An arginine on a surface loop, flanked by a glycine and a proline, marks this site on an ABM domain-containing protein from an unclassified Chloroflexota bacterium. The binder is a nanobody of 112 residues.

Target sequence: MIVVAAKLKAVEGKGDELEKEFRKLAPKVLKDPGAIIYVVHRKVDAPNEFLVYEKYESGEALKFHGSTEHFREFSKAIATLLDGRPEVGIYNELT

Starting nanobody: EVQLVESGGGLVQAGGSLRLSCVASGIPELSFYMAWYRQPPGNERDWVATILGGLTTYADSVKGRFTVSRDNAKNTLYLQMNSLEPEDTATYYCWDFLDQIWGQGTLVTVSS

Here is the predicted structure of the unmutated complex.
Amino acid sequence: MIVVAAKLKAVEGKGDELEKEFRKLAPKVLKDPGAIIYVVHRKVDAPNEFLVYEKYESGEALKFHGSTEHFREFSKAIATLLDGRPEVGIYNELT
Amino acid sequence: EVQLVESGGGLVQAGGSLRLSCVASGIPELSFYMAWYRQPPGNERDWVATILGGLTTYADSVKGRFTVSRDNAKNTLYLQMNSLEPEDTATYYCWDFLDQIWGQGTLVTVSS
Repeated sequence: MIVVAAKLKAVEGKGDELEKEFRKLAPKVLKDPGAIIYVVHRKVDAPNEFLVYEKYESGEALKFHGSTEHFREFSKAIATLLDGRPEVGIYNELT
Repeated sequence: EVQLVESGGGLVQAGGSLRLSCVASGIPELSFYMAWYRQPPGNERDWVATILGGLTTYADSVKGRFTVSRDNAKNTLYLQMNSLEPEDTATYYCWDFLDQIWGQGTLVTVSS
């Protein structure tokens, strides 16, 4: 199991727009082969900050997700919404 | 086996341009998450630019001067560097996030 945690920060005033893009993406990711979890969170006291928690069956499933048209379209759409680069980490599930 | 090889470094005058290449082998296409880093002499490795699917992002020090791009047909990631400054002198590395591998690096020296 491959877990991905991603933190994204929207430009001031663009948090709602970023949320809309995530709401379009998430159902599509869950149809990708080997995608188990894809949940998007908005930080409680910092509404421009987002946490994405993702789980995939394997590294190949994660690579497939990254090759999809819906991911490519999403990443283009959010280019003007982001303040800085996404912080992305890969994790082994311990429990 | 996945390997990354950087090239295109060299000596260039301040204000000049270079294009770096990072060729990937052992995979059918570039990873969707690639980055450029640089290590100035005697310093830590610094982030330069990221390409994540269709998203490109840049460090503030290079924004507007550097452009990351990819050519999937050639399995190649590019870094176009314009308006080079002596502070850009470093060994430049490409990085594949998904495979967790670095290239060997290519040296860029910018003279005043």

Numbering is sequential along each chain and follows no antibody scheme. Every structure and binding outcome here is computed, not measured.

At the start, the binder's CDR1 places F32 against target L62, G66 and F71, and Y33 against target V88. CDR2 covers the target from F71 to P86, while framework residues Y37 and W47 meet the target's arginine, R85. In CDR3, F97 lies on the target strand from V88 to I90, and D99 forms a salt bridge with target K63. Each trial mutates the reference, the best binder so far.

## Trial 1: positions 54 and 55

What does G54→D/L55→N do to binding?

Result: Predicted binding weakens. In CDR2, G54 makes a backbone hydrogen bond to target S75, and L55 rests on S75, A79, L82 and P86. Polar replacements plausibly suit this largely nonpolar patch poorly, but the variant has no reliable pose to confirm it.

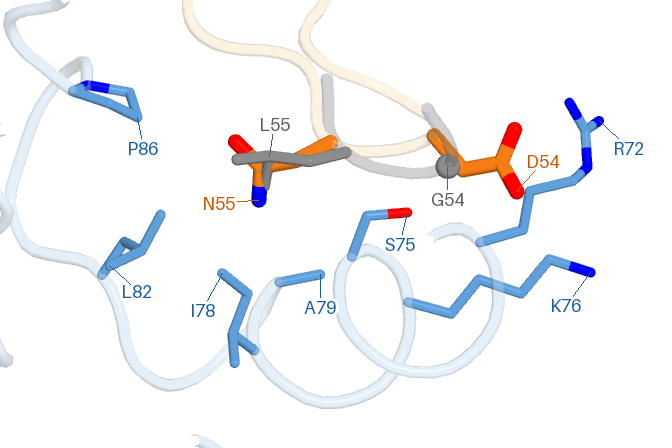
G54→D/L55→N near target S75, A79, L82 and P86, with old side chains gray, new ones orange and target residues blue. Dashes in these pictures mark polar contacts in a single prediction; only those that persist from model to model count as bonds in the text.

## Trial 2: positions 33 and 97

Does Y33→D/F97→L compromise binding relative to the reference?

Result: Yes, severely, in the prediction. Both original rings touch target V88, and the variant cannot be placed with confidence. Losing cover over the strand may be responsible, though neither mutation can be blamed alone.

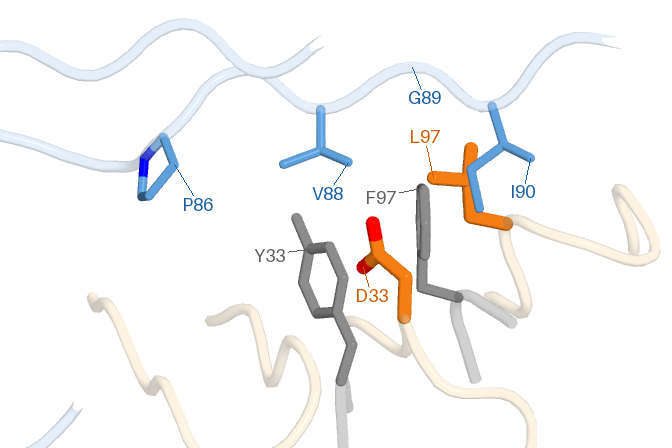
Y33→D/F97→L beside target P86, V88 and I90.

## Trial 3: positions 32 and 57

Does F32→L/T57→K enhance affinity?

Result: No, predicted affinity is greatly diminished. F32 covers target L62, G66 and F71, and T57 touches target R85. No dependable pose emerges; a smaller hydrophobic surface or a positive charge beside the arginine could each be costly.

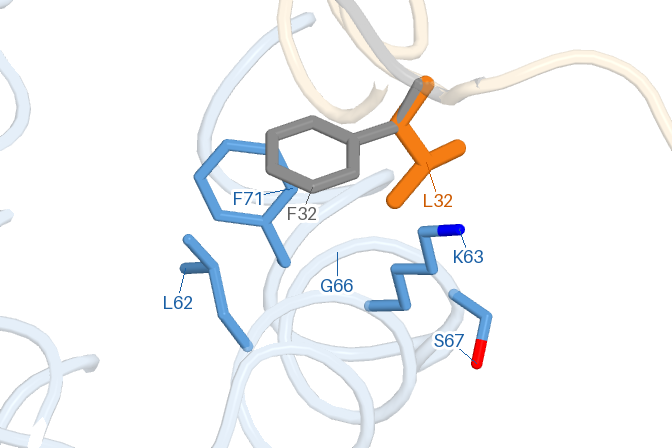
F32→L near target L62, G66 and F71, with the variant laid onto the earlier pose.

## Trial 4: positions 33 and 53

How does Y33→K/G53→Y rate as a modification?

Result: Very harmful, by prediction. Lysine replaces the ring on target V88, while tyrosine adds bulk where CDR2's glycine only grazes target F71 and S75. With the pose uncertain, the cause stays open.

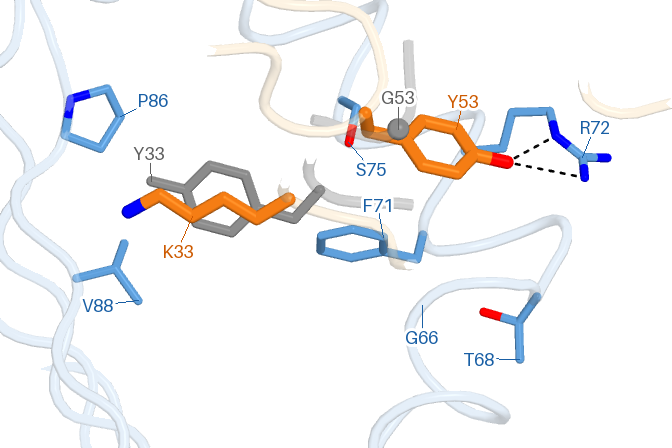
Y33→K/G53→Y near target F71, S75 and V88.

## Trial 5: positions 57 and 100

Will T57→N/Q100→T improve, impair or maintain binding?

Result: It is expected to impair binding badly. T57 lies against target R85, and Q100 in CDR3 just brushes target I90. No convincing pose forms, and these modest contacts do not explain so large a loss.

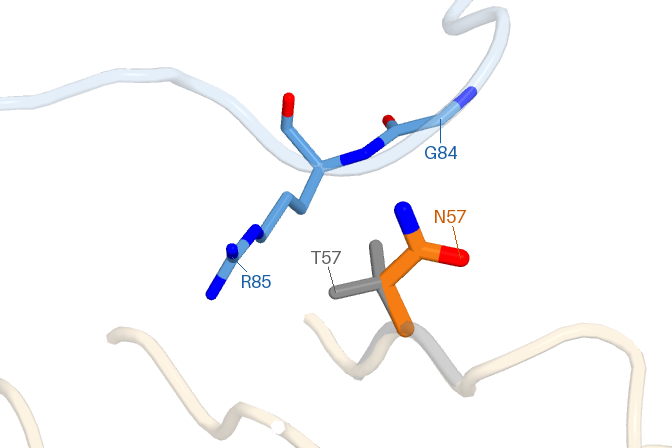
T57→N beside target G84 and R85, with the variant laid onto the earlier pose.

## Trial 6: position 52

What consequence does L52→F have?

Result: Modelled binding becomes stronger. The CDR2 leucine touches target F71 and P86; phenylalanine reaches L82 and P86, and its broad face may suit that hydrophobic surface better. Binder E29 gains a salt bridge to target R72, Y33 a hydrogen bond to the P86 backbone, and T50 contact with R85, although G54 and L55 let go of S75. This variant becomes the reference.

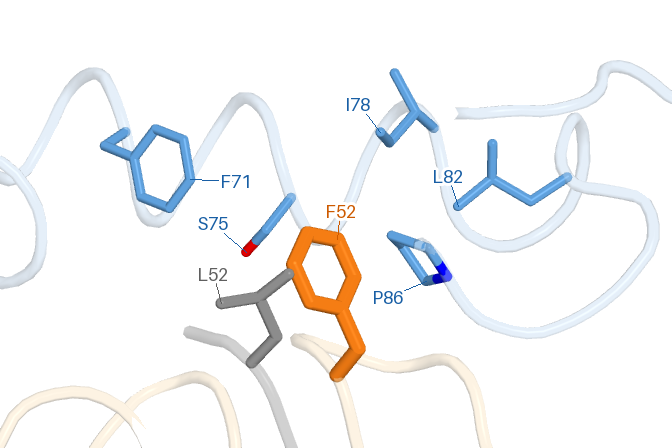
L52→F among target F71, L82 and P86.

## Trial 7: positions 29 and 57

Does E29→D/T57→E compromise binding?

Result: Yes, the predicted loss is large. E29 pairs with target R72, which a shorter aspartate may struggle to reach. T57 lies on target G84 and R85, where an acid looks attractive, yet the double mutant yields no trustworthy pose.

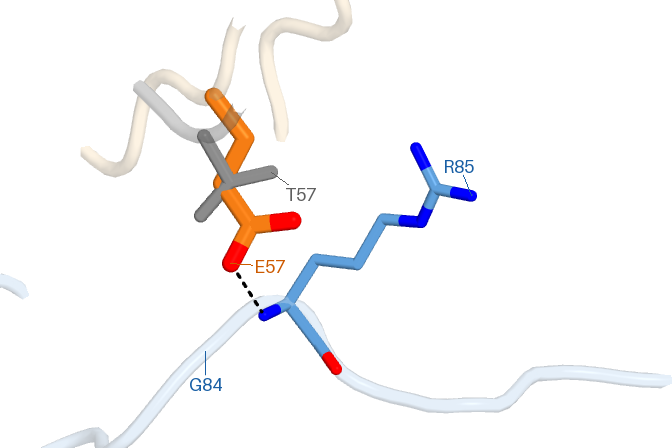
T57→E beside target G84 and R85.

## Trial 8: position 57

Does T57→F show enhanced affinity?

Result: No, computed affinity is comparable. The ring extends threonine's contact with target G84 and R85 to P86. However, the three contacts that binder E29, Y33 and T50 gained in trial 6 disappear, perhaps cancelling the benefit. The reference keeps T57.

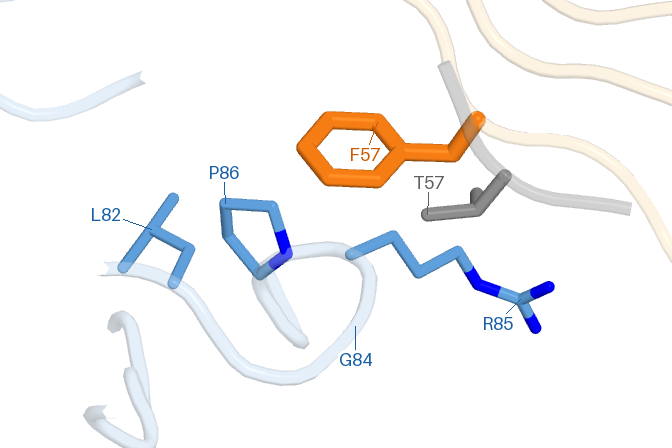
T57→F against target G84, R85 and P86.

## Trial 9: position 98

How should L98→V be rated?

Result: Most likely neutral for predicted binding. This CDR3 residue trades target G66 for K63 while keeping L62. Binder F32 also reaches L62, but E29 loses its salt bridge. A smaller aliphatic group seems adequate, and the reference stands.

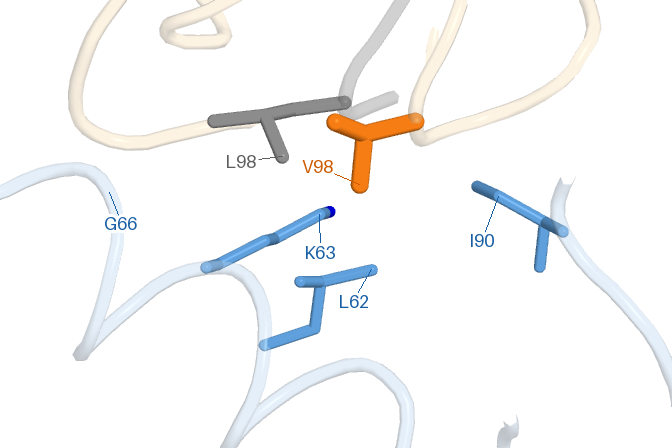
L98→V near target L62, K63 and G66.

## Trial 10: position 98

Is L98→I likely to improve, impair or maintain binding?

Result: It should maintain binding, as modelled. Like valine, isoleucine contacts target L62 and K63 in place of L62 and G66. The position appears tolerant of aliphatic shape, and L98 stays.

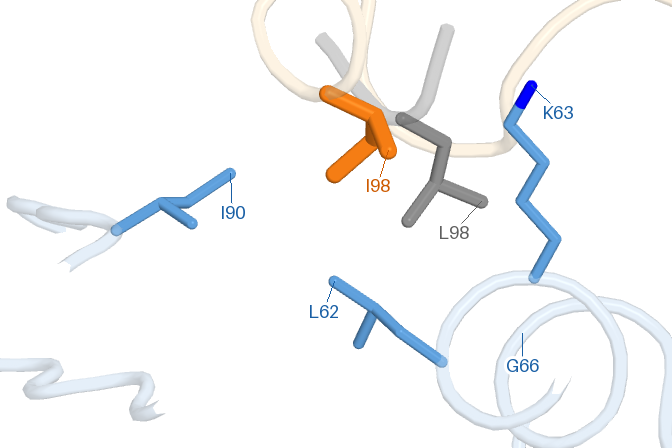
L98→I near target L62, K63 and G66.

## Trial 11: positions 53 and 97

What follows from G53→H/F97→L?

Result: Stronger binding is predicted. Where glycine scarcely meets target S75, histidine lies against L62, H65, G66 and F71. L97 keeps target V88 but gives up I90. The pose shifts, moving binder F32 from G66 and F71 onto L62, V88 and I90, and breaking E29's salt bridge. The two mutations may cooperate, with histidine taking over the helical surface as leucine makes room on the strand. Both enter the reference.

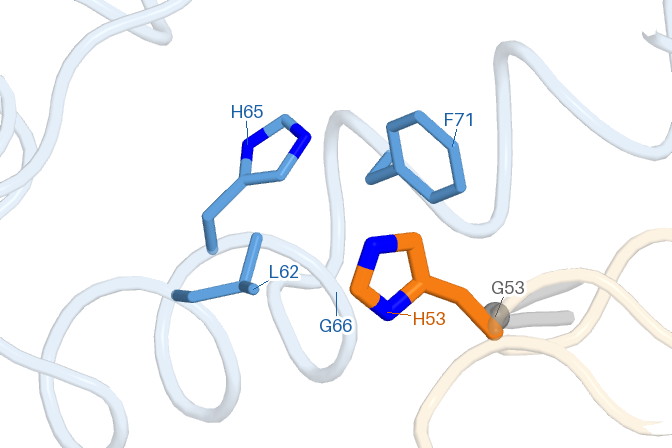
G53→H against target L62, H65, G66 and F71, with the old binder laid onto the new pose.

## Trial 12: position 50

Does T50→S compromise binding?

Result: Yes, heavily, according to the prediction. Either CDR2 residue only skims target R85, though binder W47 loses target G84 and H53 loses H65. The direct contact cannot explain the drop; threonine's methyl group may help support the loop.

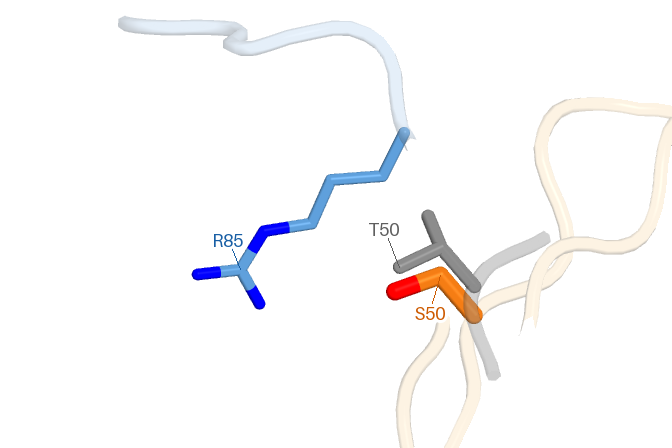
T50→S near target R85.

## Trial 13: position 97

Is affinity enhanced by L97→Y?

Result: No, modelled affinity falls sharply. Leucine rests on target V88, whereas the tyrosine variant has no reliable pose. A large ring may no longer fit the shifted arrangement.

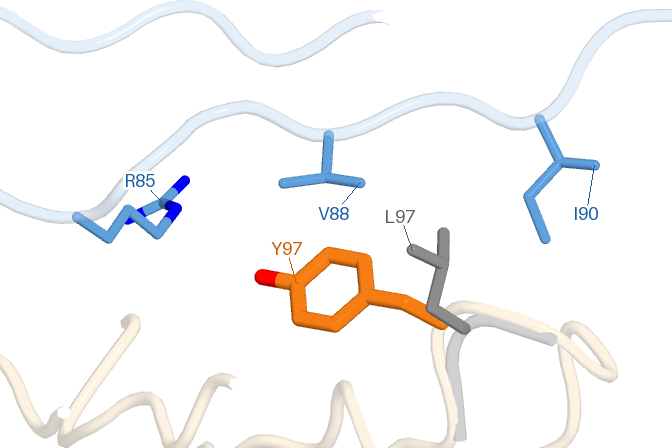
L97→Y near target R85, V88 and I90, with the variant laid onto the earlier pose.

## Trial 14: position 97

How does L97→I rate?

Result: Very harmful to computed binding. Isoleucine matches leucine's size, yet the variant cannot be confidently positioned. Branching next to the backbone may disturb the fit on target V88, suggesting that shape matters more here than at binder position 98.

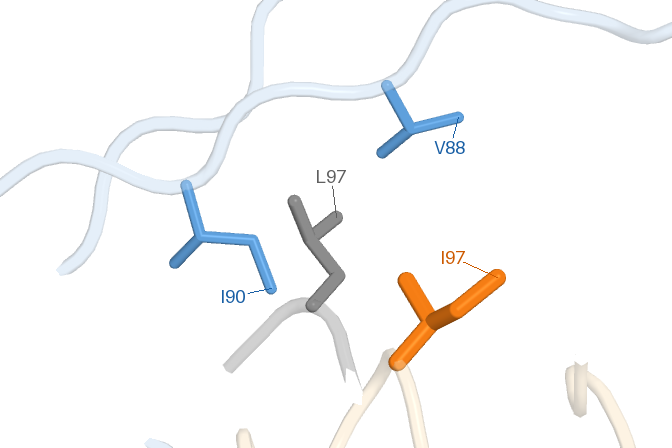
L97→I beside target V88 and I90.

## Trial 15: positions 53 and 97

Would H53→V/L97→F improve, impair or maintain binding?

Result: A major impairment is predicted. Valine touches only target S75, abandoning histidine's patch from L62 to F71. Phenylalanine regains target I90 and binder D99 pairs with K63, but the pose shifts and F32 leaves the strand. This supports the value of H53 and L97 together without separating them.

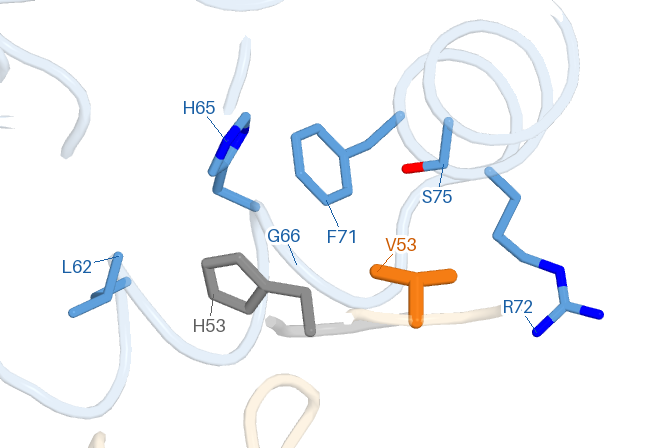
H53→V near target L62, H65, G66, F71 and S75.

## Trial 16: position 57

What consequence does T57→F have in the current reference?

Result: Predicted binding strengthens. Threonine now touches target L82 and P86; phenylalanine spans G84, R85 and P86, plausibly offering a flat face to the arginine and proline. The pose shifts again, returning binder F32 to G66 and F71 and bringing T50 onto R85. A mutation that is neutral in trial 8 thus helps alongside H53 and L97, and it joins the reference.

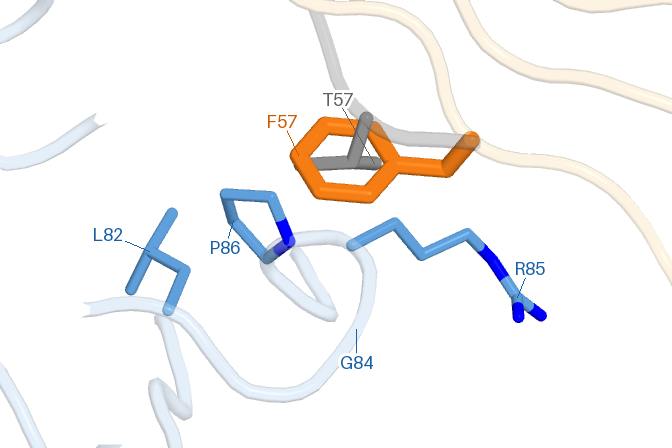
T57→F against target G84, R85 and P86.

## Trial 17: position 33

Does Y33→R compromise binding?

Result: Yes, in the model it does. Arginine keeps the hydrogen bond to the target's P86 backbone and the contact with V88, but no longer packs against the proline. It also sits close to target R85, so repulsion probably contributes. Y33 stays.

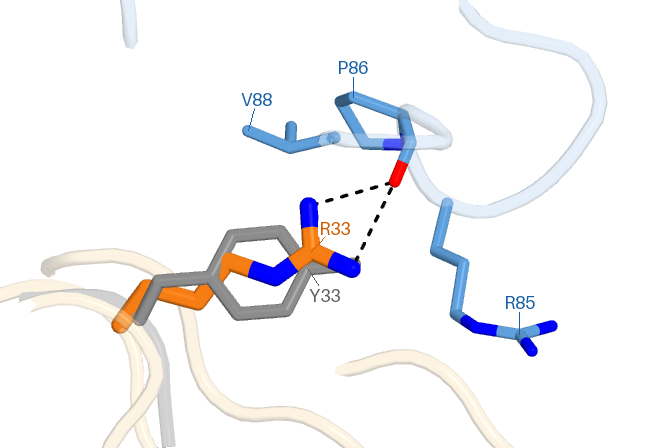
Y33→R near target R85, P86 and V88.

## Trial 18: position 52

Does F52→M enhance affinity?

Result: No, expected affinity is comparable. Methionine keeps target P86 but loses F71, while binder H53 gains R72 and F57 gains L82, perhaps compensating. The reference retains F52.

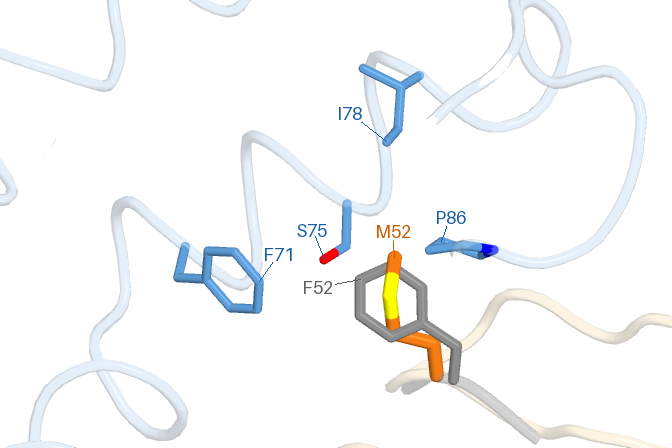
F52→M near target F71 and P86.

## What this target wants

The best design comes from trial 16 and carries L52→F/G53→H/T57→F/F97→L. It has a confidently modelled interface and is predicted to bind far better than the start.

Final nanobody: EVQLVESGGGLVQAGGSLRLSCVASGIPELSFYMAWYRQPPGNERDWVATIFHGLTFYADSVKGRFTVSRDNAKNTLYLQMNSLEPEDTATYYCWDLLDQIWGQGTLVTVSS

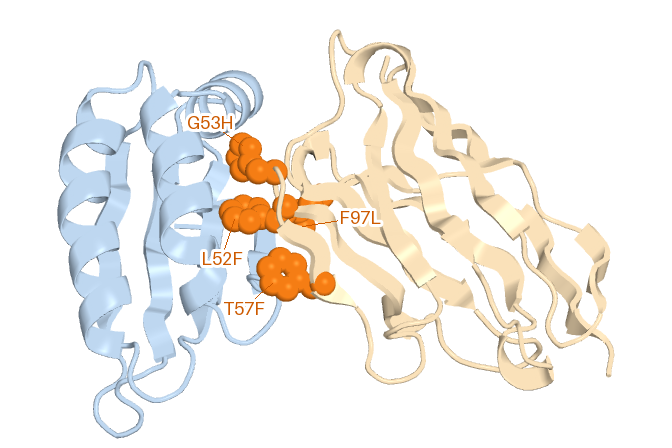
The final complex, with the target pale blue, the binder pale orange and side chains that differ from the start as orange spheres.

The predictions favor broad, uncharged side chains around the target's G84–R85–P86 loop. Binder F57 spans it, W47 and T50 meet the arginine, and Y33 bonds to the proline's backbone while covering V88. Position 52 suits phenylalanine or methionine against P86.

On the target's helices, the favored design sets F32 and H53 against F71, with H53 also hydrogen bonding to the G66 backbone, and L55 against A79. Position 98 accepts leucine, valine or isoleucine beside target L62 where tested, and D99 pairs with K63. On the strand, leucine is preferred at binder position 97 once H53 is present.

The predictions argue against arginine at 33, serine at 50, and tyrosine or isoleucine at 97. Charged or amide replacements at 33, 54, 55 and 57 also fare poorly in paired mutations, where individual blame remains uncertain.